Editing a nanobody against 3-hydroxyacyl-CoA dehydrogenase

The surface this binder covers is made of short strands bordered by helices and loops, on a 3-hydroxyacyl-CoA dehydrogenase from Gammaproteobacteria. The binder is a nanobody of 117 residues. All structures and effects on binding described here come from computer prediction, and none from a laboratory measurement.

Target sequence, possibly one domain of the protein: MGAGIAEVAASHGHQVLLYDISAEALTRAIDGIHARLNSRVTRGKLTAETCERTLKRLIPVTDIHALAAANLVIEAASERLEVKKALFAQLAEVCPPQTLLTTNTSSISITAIAAEVKNPERVAGLHFFNPAPVMKLVEVVSGLATAAEVVEQLCELTLSWGKQPVRCHSTPGFIVNRVARPYYSEAWRALEEQVAAPEVIDAALRDGAGFPMGPLELTDLIGPGRQFCCHLFGV

Starting nanobody: EVQLVESGGGLVQPGGSLTLSCAASGFTVSDYPMAWYRQAPGKKRELVAFINTEGSTKYMDSVKGRFTISRDNAKNSVYLQMNSLRAEDTAVYYCAAFLSRTARTSWGQGTLVTVSS

Folding the sequences together gives this model.
Amino acid sequence: MGAGIAEVAASHGHQVLLYDISAEALTRAIDGIHARLNSRVTRGKLTAETCERTLKRLIPVTDIHALAAANLVIEAASERLEVKKALFAQLAEVCPPQTLLTTNTSSISITAIAAEVKNPERVAGLHFFNPAPVMKLVEVVSGLATAAEVVEQLCELTLSWGKQPVRCHSTPGFIVNRVARPYYSEAWRALEEQVAAPEVIDAALRDGAGFPMGPLELTDLIGPGRQFCCHLFGV
Amino acid sequence: EVQLVESGGGLVQPGGSLTLSCAASGFTVSDYPMAWYRQAPGKKRELVAFINTEGSTKYMDSVKGRFTISRDNAKNSVYLQMNSLRAEDTAVYYCAAFLSRTARTSWGQGTLVTVSS
């Protein structure tokens, strides 16, 4: 569900355009985020001021043309290939060619989604684990057309959110599901036990990553006030 | 009631300058993201400039360095300063507000900019 992803992005200073055709679904998503943030304020884990600033960054929209302002789209709608293909064709038409188009799919081929998209090198998977605000692991999934620079930008961005990006290629069932599960299971237990200090945990887990810095495009995605889009589609 | 009223459009020669204004009522411009869009004849509406609630801006590539979006909170208005105008900048320009309470984008009626020698 895209509400958790939107919460993460807004908590890190991004302006988040939450898109859905249903205004009722957007209201429920924002109310759910509000309740979760308020629970953290009540427990002394978040200030009321920070909660209010985070909520103000969540902008519900039902007009897809508003997404032209986004630097990054994270699609978290239904796991139906034909729905995703239609939506990505629409997004490619609305958004400038440099806007990164990503999907939170766990199983659908990134290559198949990108097949009819203009500038398919900007299409990638960005797979979060539930619950997205808590789980550190993020799979950055490349399809056949995905540019290496796009993968680098997504890794840098998710690192800036206190996440642990892992690079994957789009295959049936994803490589992580087939090969890397034992490694991530141990890492996840350690991270969950120390959620109170995510910056310290992220530094310790990043040491071997060695991601090269991208030039100007990375600065366009990272930092407070950058516009992101999380798509919620009926669930 | 929410209203957006654009003004400042007109005829200008290539290389000239114009300032578009968007007067807002029914909400405070500093509380919501604001944008300028344009639509040339026979073309789809496209984003020109965007400003978020914290003052961060985004521009389409063809206008970067020539156009500047800004807010004046005292006048509850948003501006688009357009310099070094080109014939391809000819369009109807629309002010837009992304109001979180309605989930709908609010649009003005538009102001025509014509760049012609």

Residues are numbered sequentially along each chain, without an antibody numbering scheme. Each design is made from the baseline, the best design so far, and compared with it.

Design 1 has asparagine in place of Glu54 in CDR2 and valine in place of Thr105 in CDR3. Given these edits, the model expects diminished binding. One removes a charge and the other a hydroxyl, but neither this design nor the starting nanobody is placed reliably on the target, so contacts cannot explain the result.

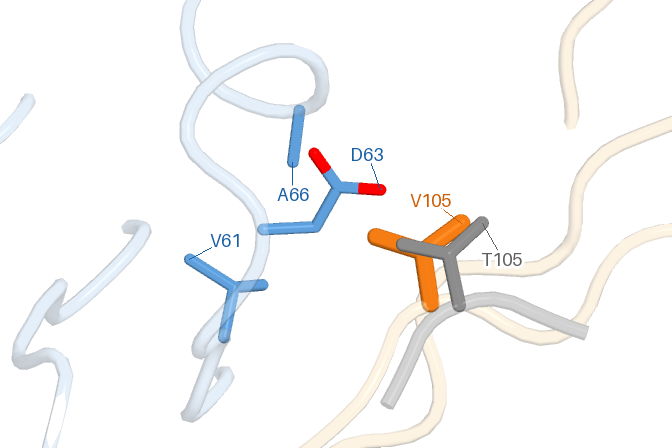
Valine in place of Thr105, with the old side chain gray, the new one orange, and target Val61, Asp63 and Ala66 blue. Here and below, any dashes link polar atoms that lie close in one sampled model; the text counts only contacts that most of the models share.

Design 2 has tyrosine in place of Leu99 and tryptophan in place of Ala103. Its predicted interface is likely worse than the baseline's. With two added aromatic side chains in CDR3, the binder's position remains uncertain, and there are no dependable contacts to compare.

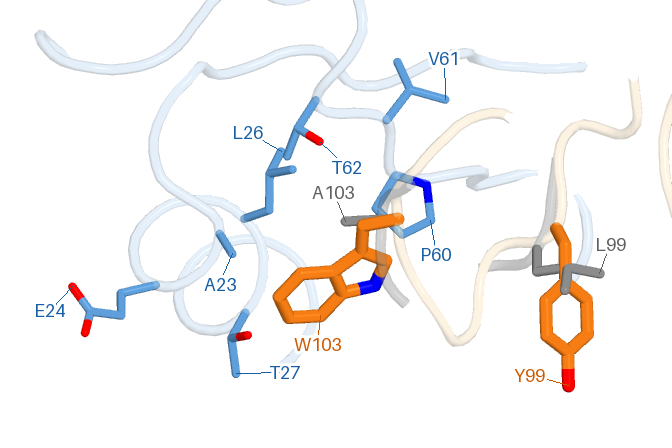
Tyrosine in place of Leu99 and tryptophan in place of Ala103, with target Ala23, Leu26, Pro60 and Thr62.

Design 3 carries glycine in place of Ser56 in CDR2 and roughly matches the baseline in predicted binding. Glycine allows the backbone more freedom, but the model still settles on no clear arrangement. The starting nanobody remains the baseline.

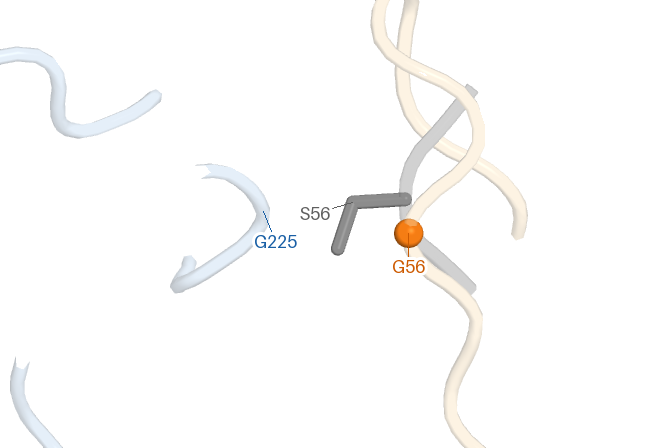
Glycine in place of Ser56, with target Gly225.

In design 4, introducing arginine in place of Ser100 greatly increases predicted affinity. The binder now has a well-defined position, in which this CDR3 arginine hydrogen-bonds to the backbone of target Leu55 and lies against target Ile59. Arginine combines a long hydrocarbon stem with a tip that donates hydrogen bonds, so it plausibly reaches partners that serine is too short for. The edit is carried forward.

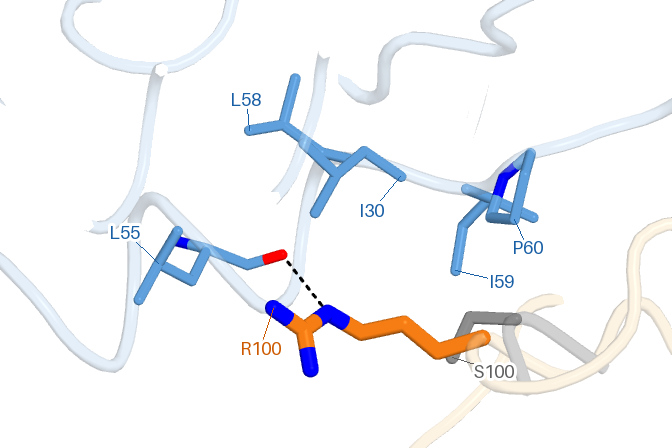
Arginine in place of Ser100, with target Leu55, Leu58, Ile59 and Pro60.

Design 5 has methionine in place of Phe98 and valine in place of Thr105, both in CDR3. With this pair, the model expects improved binding. Phe98 rests on target Ala66, while the more flexible methionine also reaches target Leu17. Thr105 grazes target Asp63, and valine grazes both that residue and Ala66. Meanwhile, binder Ala103 loses its packing against target Val61 and Thr62. A better nonpolar fit may explain the gain, but this design cannot assign it to either edit. Both enter the baseline.

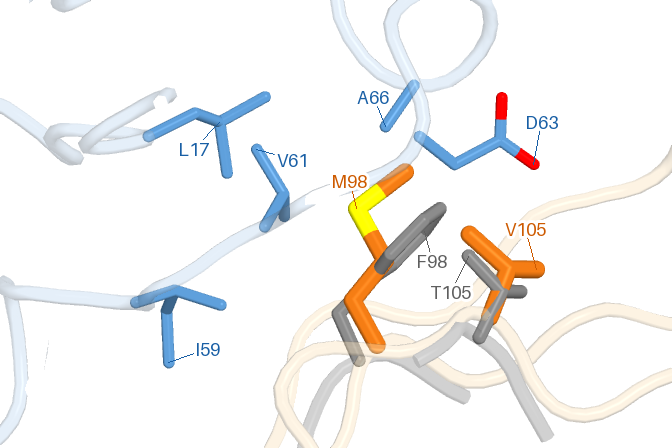
Methionine in place of Phe98 and valine in place of Thr105, with target Leu17, Asp63 and Ala66.

Design 6 has leucine in place of Tyr32 in CDR1 and isoleucine in place of Arg104 in CDR3. The modelled interface is likely far worse than the baseline's, and the binder no longer has a reliable placement. Beforehand, Tyr32 only brushes target Ile59 and Arg104 only brushes target Thr62. Such light contacts do not explain so large a loss.

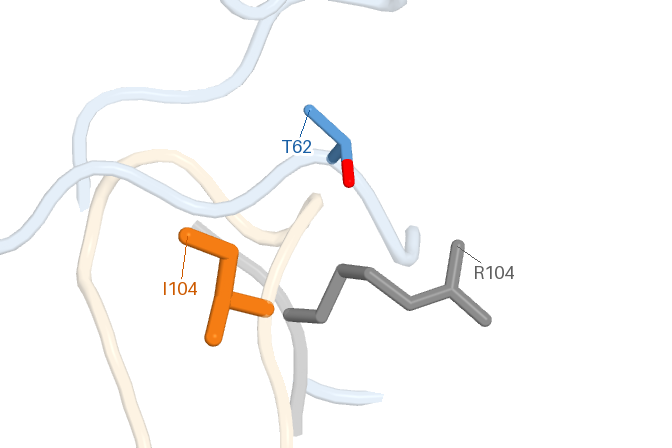
Isoleucine in place of Arg104, laid onto the earlier design's pose, with target Thr62.

Design 7 carries tryptophan in place of Glu54 and falls far below the baseline in predicted binding. The glutamate lies against target Arg57 and forms a salt bridge with it, whereas the tryptophan variant cannot be positioned with confidence. Either the lost charge or the bulk of the rigid ring could be responsible.

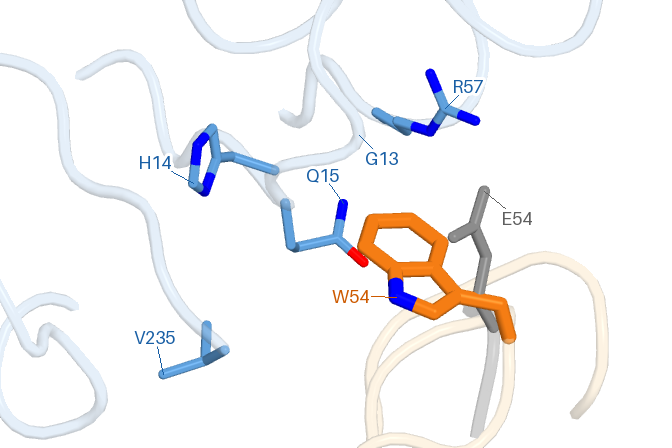
Tryptophan in place of Glu54, laid onto the earlier design's pose, with target Gln15 and Arg57.

In design 8, putting aspartate in place of Tyr32 and valine in place of Thr53 raises predicted affinity. In CDR1, the tyrosine's faint contact with target Ile59 goes, and aspartate finds no lasting partner. In CDR2, valine keeps the backbone hydrogen bond to target Gln15 but lacks the one made by threonine's side chain. The contacts do not explain the gain, which might lie in the shape of the loops. Both edits are carried forward.

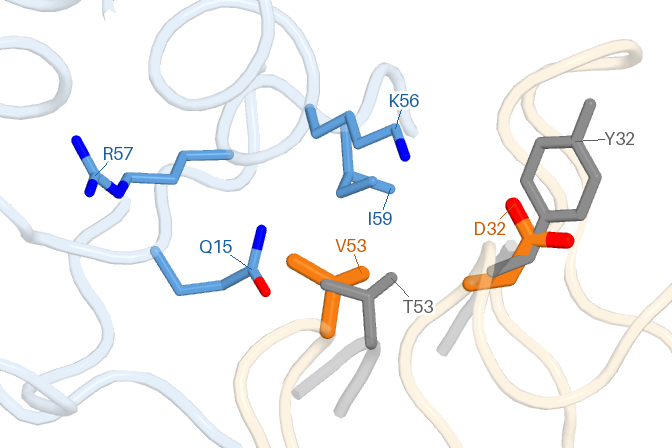
Aspartate in place of Tyr32 and valine in place of Thr53, with target Gln15, Lys56, Arg57 and Ile59.

Design 9 has phenylalanine in place of Ala103, and the model expects weaker binding. Like alanine, the new CDR3 residue sits against target Pro60 and keeps the backbone hydrogen bonding to target Thr62. Its ring also reaches target Ala23 and Leu26. The added contact brings no benefit, perhaps because fitting the ring strains the loop.

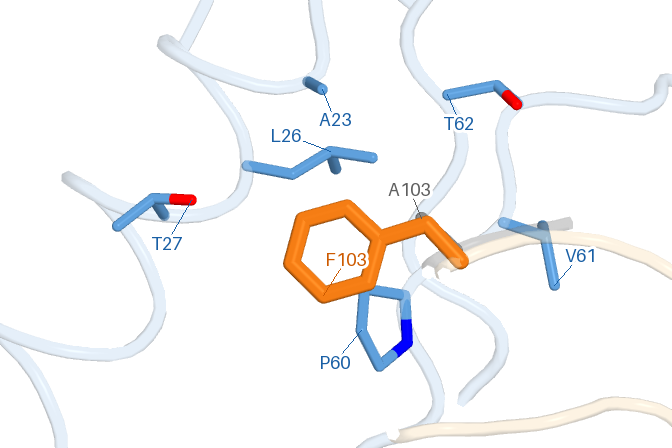
Phenylalanine in place of Ala103, with target Ala23, Leu26, Pro60 and Thr62.

Design 10 has valine in place of Pro33 in CDR1 and valine in place of Phe50 in CDR2. Its computed interface is likely poorer than the baseline's. Val33 keeps proline's contact with target Ile59 and adds target Gln15. Val50 still meets target Ala69, but binder Lys58 stops packing against that alanine. Losing proline's rigidity or phenylalanine's bulk could loosen the fit, though the two cannot be separated here.

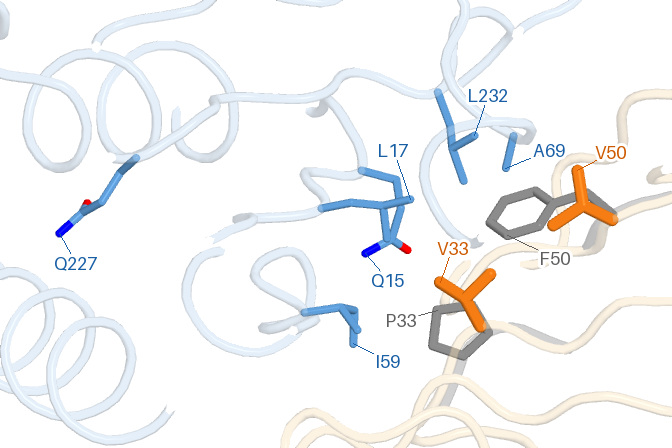
Valines in place of Pro33 and Phe50, with target Gln15, Leu17, Ile59 and Ala69.

Design 11 carries glutamine in place of Asn52 in CDR2 and tryptophan in place of Arg100, and is predicted to underperform the baseline by a wide margin. In the baseline, Asn52 rests on target Gln15, while Arg100 lies along target Ile59 and Pro60 and hydrogen-bonds to the target backbone, now at Lys56. The variant has no dependable pose. Tryptophan may be unable to copy arginine's reach, but the longer amide at position 52 could also contribute.

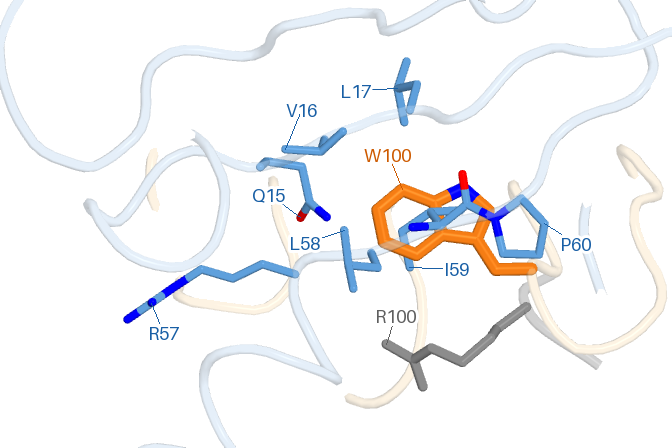
Tryptophan in place of Arg100, laid onto the earlier design's pose, with target Arg57, Leu58, Ile59 and Pro60.

In design 12, introducing glutamate in place of Phe50 sharply lowers predicted affinity. The phenyl ring covers target Ala69, and with glutamate there the binder's placement becomes uncertain. An alanine methyl group offers a carboxylate nothing in return for shedding its water, which probably makes the charge costly.

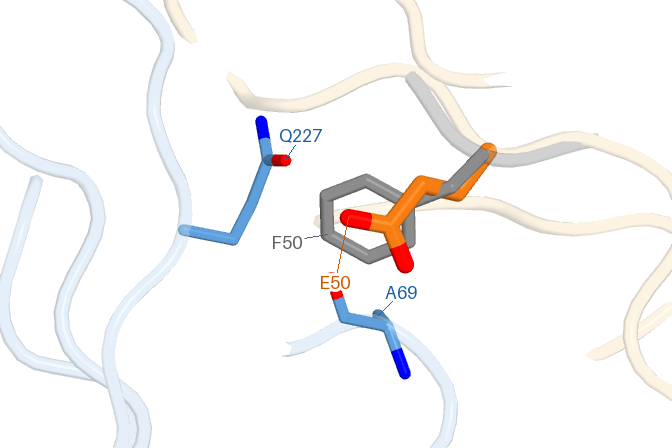
Glutamate in place of Phe50, laid onto the earlier design's pose, with target Ala69 and Gln227.

Design 13 has proline in place of Glu54 and arginine in place of Ser56. Given both, the model expects greatly diminished binding. The packing and salt bridge with target Arg57 disappear, and proline only skims target Gln15. Ser56 lightly touches target Gly225, while its replacement finds no steady partner. Proline may distort CDR2, and the shift toward positive charge may be unwelcome near target Arg57.

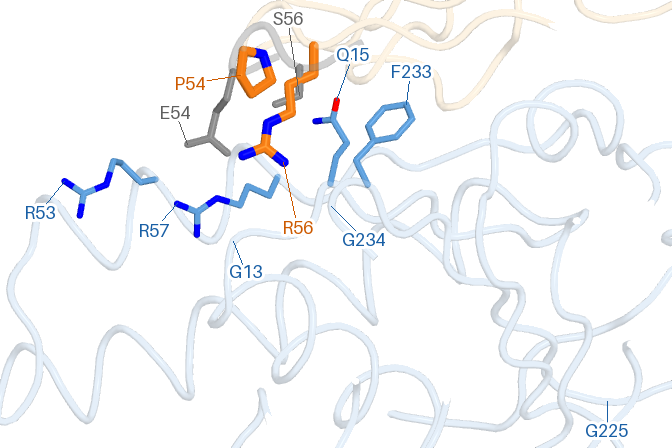
Proline in place of Glu54 and arginine in place of Ser56, with target Gln15, Arg57 and Gly225.

Design 14 restores phenylalanine in place of Met98. The predicted interface is likely about equal to the baseline's. Both side chains now lie against target Leu17 and Ala66, so either large nonpolar residue seems to serve. This hints that Val105 mattered in design 5, although the binder has changed elsewhere since then. Met98 stays.

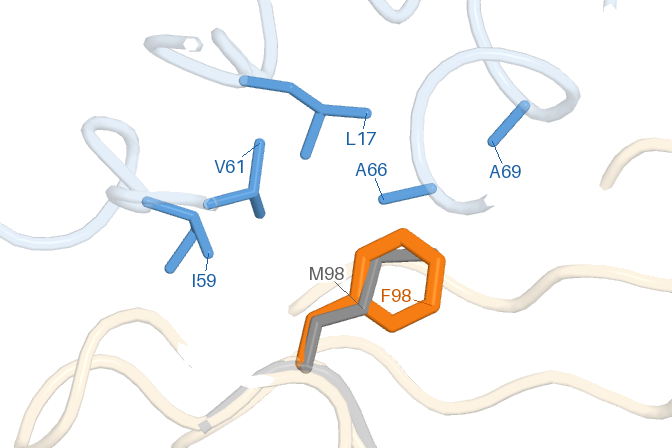
Phenylalanine in place of Met98, with target Leu17 and Ala66.

Design 15 carries methionine in place of Glu54 and is about level with the baseline in modelled binding. Methionine gives up the salt bridge but still lies against target Arg57, and it adds contact with target Gln15. The charge therefore seems replaceable. A long, flexible side chain may be what counts, which would also fit the poorer designs containing tryptophan, proline or the shorter asparagine. Glu54 stays.

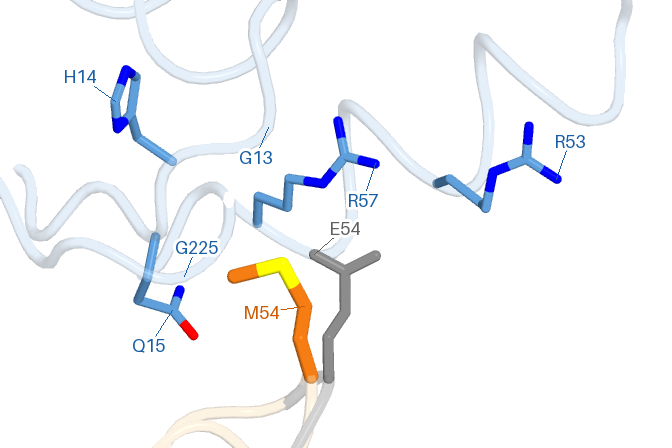
Methionine in place of Glu54, with target Gln15 and Arg57.

In design 16, putting asparagine in place of Arg100 and lysine in place of Arg104 decreases predicted affinity. Asparagine keeps the packing against target Ile59 and Pro60 but loses the hydrogen bond to the backbone of target Lys56. Lysine grazes target Thr62 just as Arg104 does. The lost bond is the likelier cause, though neither edit is tested alone.

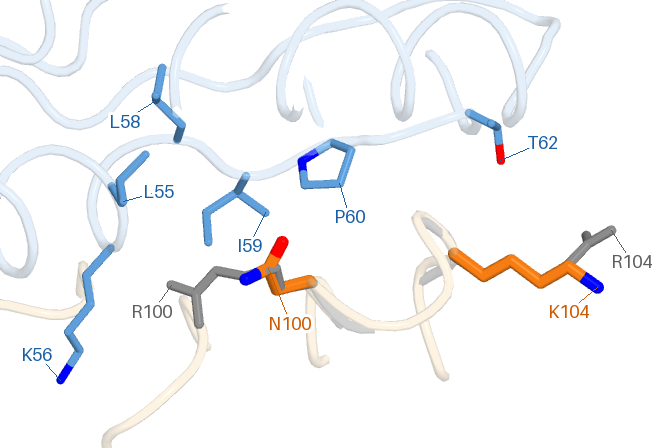
Asparagine in place of Arg100 and lysine in place of Arg104, with target Lys56, Ile59, Pro60 and Thr62.

The best design overall is design 8, with a confidently modelled interface and far better predicted binding than the starting nanobody. It carries aspartate in place of Tyr32, valine in place of Thr53, methionine in place of Phe98, arginine in place of Ser100 and valine in place of Thr105.

Final nanobody: EVQLVESGGGLVQPGGSLTLSCAASGFTVSDDPMAWYRQAPGKKRELVAFINVEGSTKYMDSVKGRFTISRDNAKNSVYLQMNSLRAEDTAVYYCAAMLRRTARVSWGQGTLVTVSS

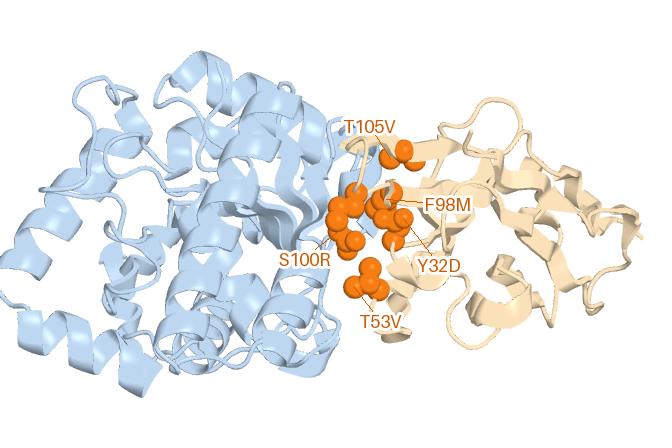
The whole final complex, with the target pale blue, the binder pale orange and the side chains that differ from the start as orange spheres.

Against this target, the predictions most clearly favor arginine at binder position 100, long enough to lie across target Ile59 and Pro60 and donate a hydrogen bond to the neighboring backbone. Elsewhere in CDR3, they favor methionine or phenylalanine at 98 against target Leu17 and Ala66, and a small residue at 103, whose backbone pairs with target Thr62. In CDR2, they favor phenylalanine at 50 over target Ala69, and a long, flexible glutamate or methionine at 54 beside target Arg57. Binder Asp32, Val53 and Val105 are supported only as parts of paired edits.

The modelled interface also rests on binder Pro33 against target Ile59 and binder Asn52 against target Gln15. Several positions that are never edited extend it: binder Tyr37 bonds to the backbone of target His65, binder Lys44 forms a salt bridge with target Glu93, binder Leu47 and Lys58 meet the stretch around target Ala69, and binder Asp61 bonds to target Gln98.

The predictions disfavor glutamate at binder position 50, tryptophan at 54 and phenylalanine at 103. On the weaker evidence of paired edits, they also disfavor proline at 54, replacing Arg100, and combining leucine at 32 with isoleucine at 104.